Q: The target is a DUF7344 domain-containing protein from Natronococcus: MGSENYTVSVSHRSDEILSSLSNTQRRRVMLYLQQEGPASKSEIAHQLITWKYDSHSDEISDKAVKRVKMNLHHKHLPELKDAGLVEYDRRSEMVLVRDLPELAELCLDHCESADLPS

The starting binder is a nanobody, numbered sequentially rather than by an antibody scheme: QVQLQESGGGLVQAGGSLRLSCAASERLSDNSYTGWFRQAPGREREFLAQISYDGEKIYYAESVKDRTTISRDNAKNTVYLEMNNLNADDTGIYFCAALVPNPDRPGRKKWYWGQGTQVTVSS

How does it sit?

A: All structures and binding outcomes here are computed predictions, not measurements. In CDR3, Arg105 forms a salt bridge with target Asp109, Arg108 pairs with target Asp109 and Glu112, and Trp111 rests on target Arg98. CDR2's Gln50 and Tyr59 lie against target Pro38 and Met94. Framework Arg45, Phe47 and Glu62 meet target Asp99, Leu96 and Arg91, respectively.

Q: How does a variant fare with leucine in place of Tyr59, glycine in place of Leu99 and valine in place of Arg108?

A: It is predicted to fare worse than the start. CDR3's Leu99 has no stable target contact to lose, but Tyr59's packing ring and Arg108's charge both go. The variant cannot be placed reliably, and no single mutation can be blamed.

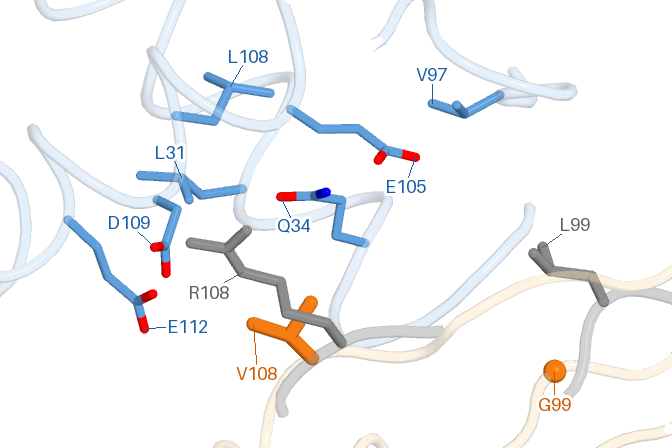
Valine in place of Arg108 and glycine in place of Leu99 near target Val97, Asp109 and Glu112, with old side chains gray, new ones orange and target residues blue. The close-ups each come from a single predicted structure, whose polar contacts are dashed; the description keeps to bonds found in a majority of the models.

Q: What follows from valine in place of Lys109, in CDR3?

A: Predicted binding is impaired. The lysine only grazes target Gln34, Gln35 and Glu36, and the variant's placement is uncertain, so the contacts leave this unexplained.

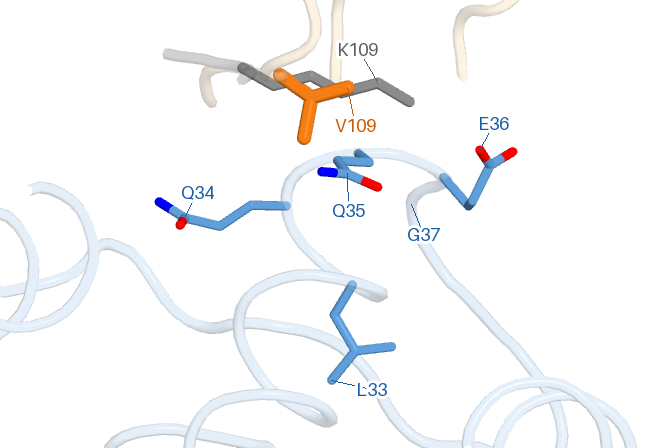
Valine in place of Lys109, beside target Gln34, Gln35 and Glu36.

Q: Does serine in place of Arg108 loosen the hold?

A: Yes, the modelled hold weakens, and no dependable pose emerges. Arginine lies along target Gln34 and pairs with Asp109 and Glu112; a short, neutral serine probably gives that up without compensation.

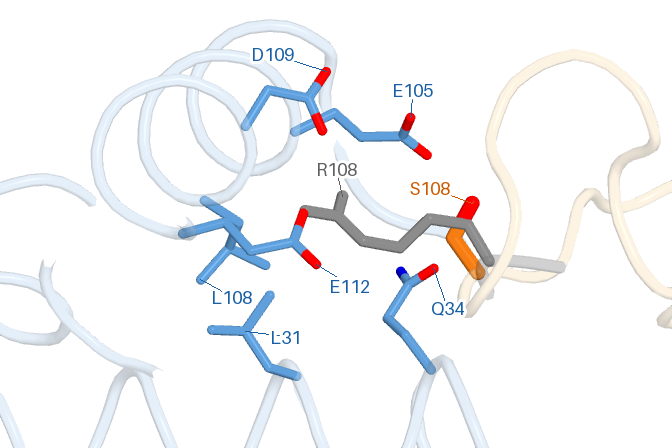
Serine in place of Arg108, overlaid on the earlier pose near target Gln34, Asp109 and Glu112.

Q: How does serine in place of Gly107 compare?

A: It is predicted to fare better and becomes the running best. This CDR3 position still only brushes target Gln34 and Gln35, and now Glu112, but binder Lys109 gains hydrogen bonds to the backbone of those glutamines. The benefit may be indirect, since replacing flexible glycine can change a loop's preferred shape.

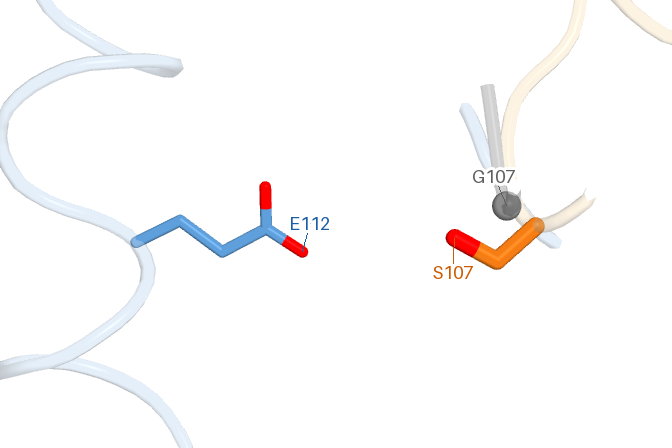
Serine in place of Gly107, near target Glu112.

Q: What is the effect of isoleucine in place of Leu99?

A: Computed binding is impaired. Leucine only skims target Gly37 and Val97, and the variant has no reliable pose. Branching nearer the backbone might disturb CDR3, but the contacts do not establish that.

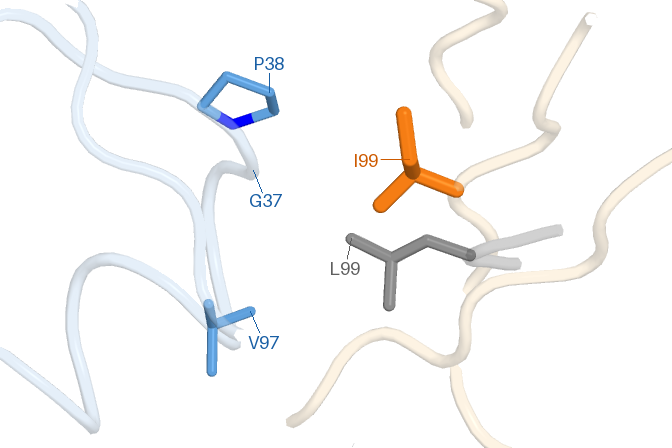
Isoleucine in place of Leu99, near target Gly37, Pro38 and Val97.

Q: Does serine in place of Lys109 weaken the grip?

A: No, the expected grip is about the same, and the running best keeps lysine. Serine still hydrogen-bonds to target Gln34's backbone, though not Gln35's. As the pose shifts, binder Phe37 gains packing against target Leu96 while binder Arg108 loses its bridge to target Glu112, so gains and losses may cancel.

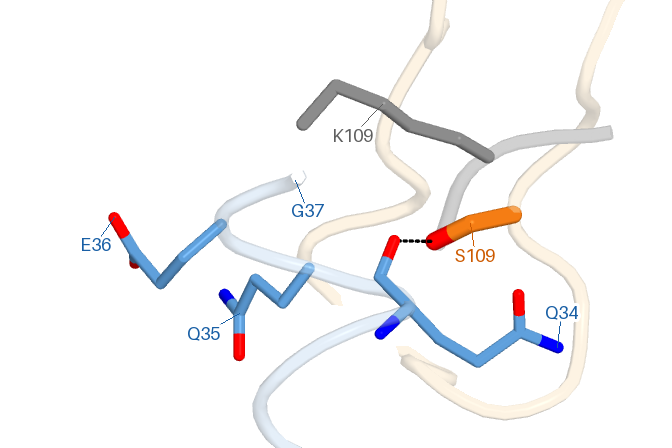
Serine in place of Lys109, beside target Gln34 and Gln35.

Q: How does isoleucine in place of Lys109 fare?

A: Worse, by prediction, with no trustworthy placement. Lysine hydrogen-bonds to the target backbone at Gln34 and Gln35. Isoleucine, like valine, has a branched, nonpolar side chain that probably suits this polar helix end poorly.

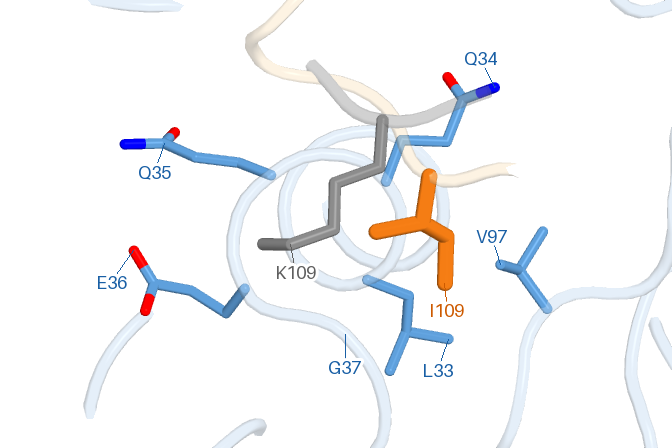
Isoleucine in place of Lys109, near target Gln34, Gln35 and Val97.

Q: What comes of serine in place of Tyr59, valine in place of Arg105 and asparagine in place of Ser107?

A: Predicted binding improves, and all three carry forward. Yet Ser59 retains little of tyrosine's packing on target Pro38 and Met94, Val105 loses the bridge to target Asp109, and Asn107 makes only glancing contact. The gain may come from a shifted pose, in which binder Tyr33 hydrogen-bonds to target Glu36 and binder Phe47 and Trp111 settle against target Pro38. No mutation can be credited alone.

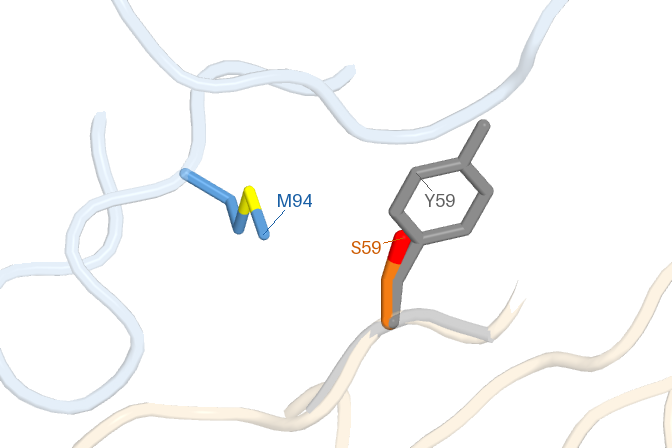
Serine in place of Tyr59 near target Met94, with the old binder overlaid on the new pose.

Q: Do arginine in place of Tyr33 and arginine in place of Leu99 reduce the hold?

A: Yes, the predicted hold falls sharply. CDR1's Tyr33 both packs against and hydrogen-bonds to target Glu36, while binder Leu99 lightly touches the same stretch. Arginines might seem suited to a glutamate, but the variant finds no convincing pose, perhaps because shape matters alongside charge.

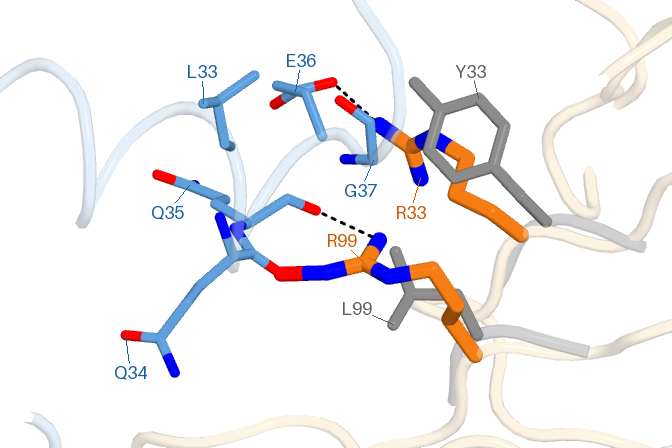
Arginine in place of both Tyr33 and Leu99, near target Gln35, Glu36 and Gly37.

Q: How do tyrosine in place of Arg108 and tryptophan in place of Lys109 compare with the running best?

A: They are predicted to fare far worse, with the pose unresolved. Neutral aromatic rings cannot reproduce arginine's salt bridges to target Asp109 and Glu112, and may fit poorly where lysine meets target Gln35.

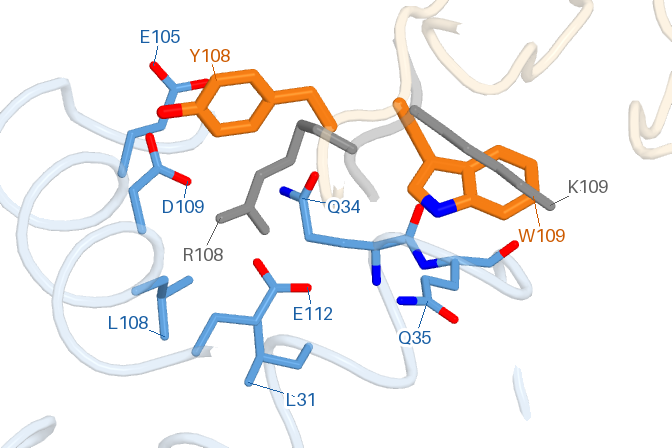
Tyrosine in place of Arg108 and tryptophan in place of Lys109, overlaid on the earlier pose near target Gln35, Asp109 and Glu112.

Q: What results from proline in place of Tyr33 and aspartate in place of Arg108?

A: Modelled binding is severely impaired, and placement is uncertain. Proline lacks tyrosine's hydroxyl for bonding to target Glu36, and aspartate would bring negative charge toward target Asp109 and Glu112. Either could contribute.

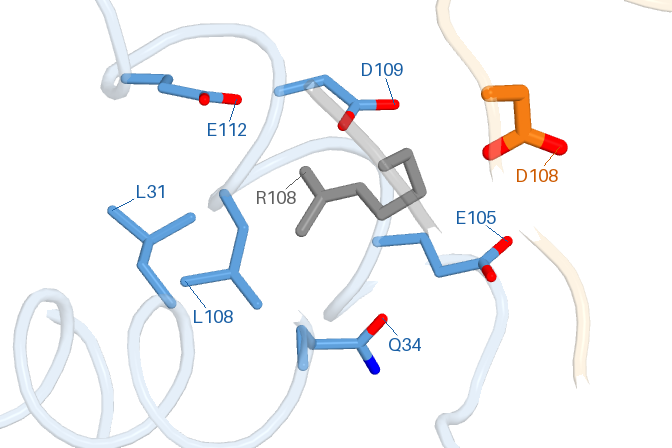
Aspartate in place of Arg108, overlaid on the earlier pose near target Asp109 and Glu112.

Q: Do threonine in place of Asn107 and lysine in place of Arg108 loosen the grip?

A: Yes, the computed grip weakens. Threonine, like asparagine, makes only light contact. Lysine keeps the bridge to target Glu112 and leans on Gln34, but loses the bridge to Asp109. The pose also moves, parting binder Tyr33 from target Glu36, so conserving charge does not conserve this interface.

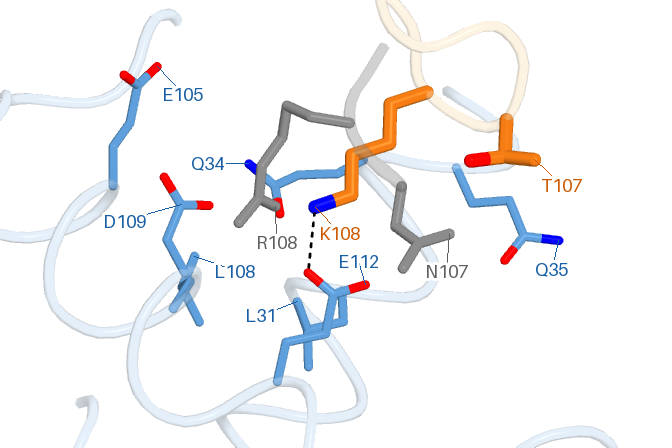
Threonine in place of Asn107 and lysine in place of Arg108, near target Gln34, Asp109 and Glu112.

Q: How do aspartate in place of Tyr33 and proline in place of Leu99 fare?

A: Far worse, by prediction, with no credible pose. Aspartate may repel target Glu36, tyrosine's partner, and proline may distort CDR3 where leucine skirts target Gln34 through Gly37. Their effects cannot be separated.

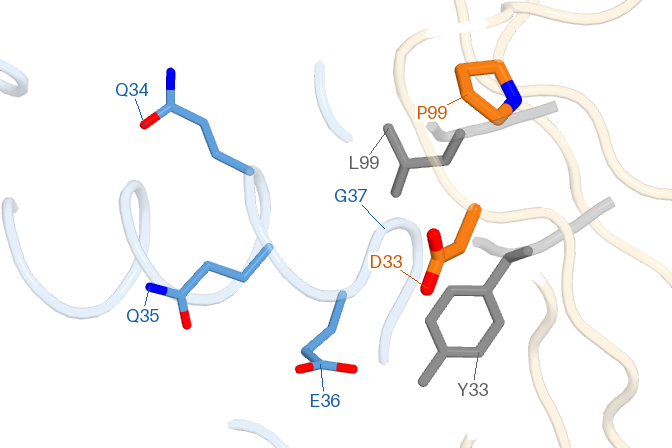
Aspartate in place of Tyr33 and proline in place of Leu99, near target Glu36 and Gly37.

Q: What is the outcome of serine in place of Asp30 and tyrosine in place of Trp111?

A: Predicted binding improves, giving a new running best. Position 30, in CDR1, has no lasting target contact either way, and Tyr111 only grazes target Gly37 and Pro38, losing tryptophan's packing. CDR2's Lys57 gains a hydrogen bond to target Tyr32, but the mutated residues' own contacts do not explain the gain.

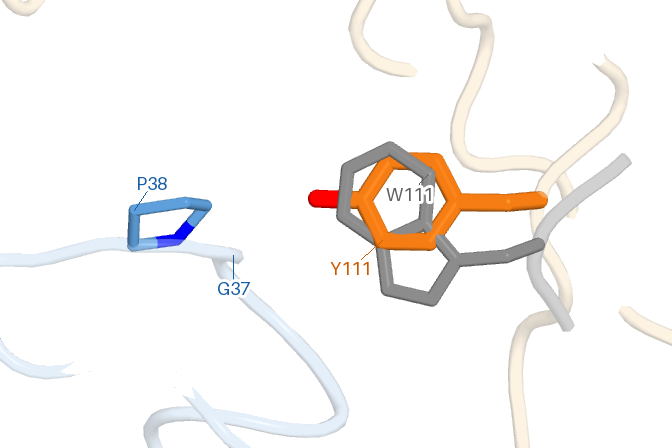
Tyrosine in place of Trp111, beside target Gly37 and Pro38.

Q: Does arginine in place of Lys109 reduce the hold?

A: Yes, the expected hold drops greatly. Arginine keeps lysine's packing and hydrogen bonding with target Gln35. Binder Asn107 loses a hydrogen bond to that glutamine, and binder Arg108 gains packing on target Gln34, changes too modest to explain such a fall.

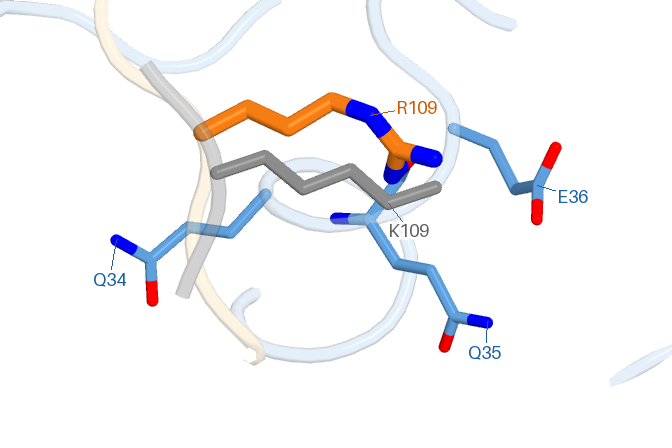
Arginine in place of Lys109, beside target Gln34, Gln35 and Glu36.

Q: How do arginine in place of Val105 and valine in place of Arg108 compare?

A: They are predicted to fare better, and both are kept. Where Val105 hardly reaches target Asp109, the restored arginine bridges to target Glu102 and Glu105 and lies along Leu106. Binder Val108 gives up its predecessor's salt bridges but still packs against target Leu108 and Asp109, while binder Asn107 gains hydrogen bonds to that aspartate. The neighbours plausibly take over the polar work on this acidic helix, though neither mutation is isolated.

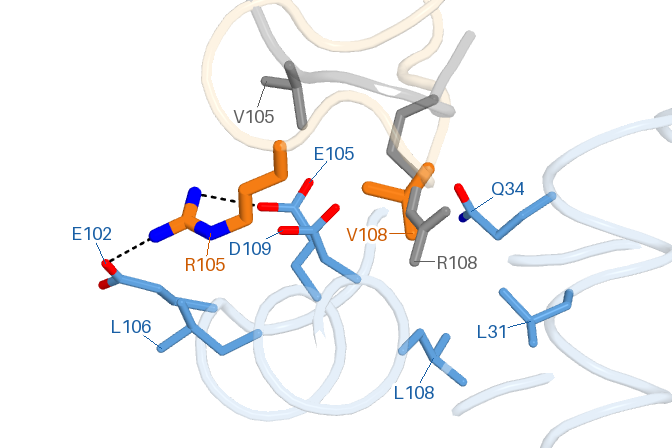
Arginine in place of Val105 and valine in place of Arg108, near target Glu102, Glu105, Leu108 and Asp109.

Q: Which design is best overall?

A: That variant, predicted to bind far better than the start, with moderate confidence in its interface: QVQLQESGGGLVQAGGSLRLSCAASERLSSNSYTGWFRQAPGREREFLAQISYDGEKISYAESVKDRTTISRDNAKNTVYLEMNNLNADDTGIYFCAALVPNPDRPNVKKYYWGQGTQVTVSS

It differs from the start at Ser30, Ser59, Asn107, Val108 and Tyr111.

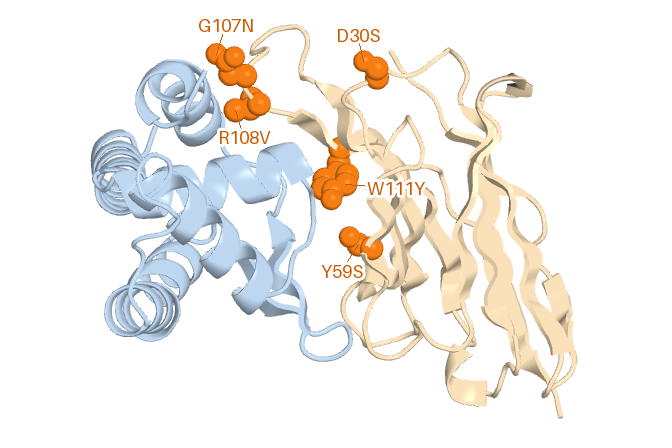
The final complex, with the target pale blue, the binder pale orange and side chains that differ from the start as orange spheres.

Q: What does this target want from a binder?

A: The predictions favor a CDR3 that meets the acidic helix from target Glu102 to Glu112 with positive charge at Arg105, hydrogen bonding at Asn107 and compact packing at Val108. They favor binder Lys109 against target Gln34 and Gln35, and binder Tyr33, Gln50 and Lys57 as hydrogen-bonding and charged partners for target Glu36. In the framework, aromatic Phe47 covers target Pro38 and Met94, and Glu46 pairs with target Arg91, although like charges remain close nearby.

They disfavor branched nonpolar residues or arginine at binder position 109, isoleucine at 99, and removing Arg108 without compensating contacts. Replacing Tyr33 also looks risky, though that evidence comes only from combined mutations.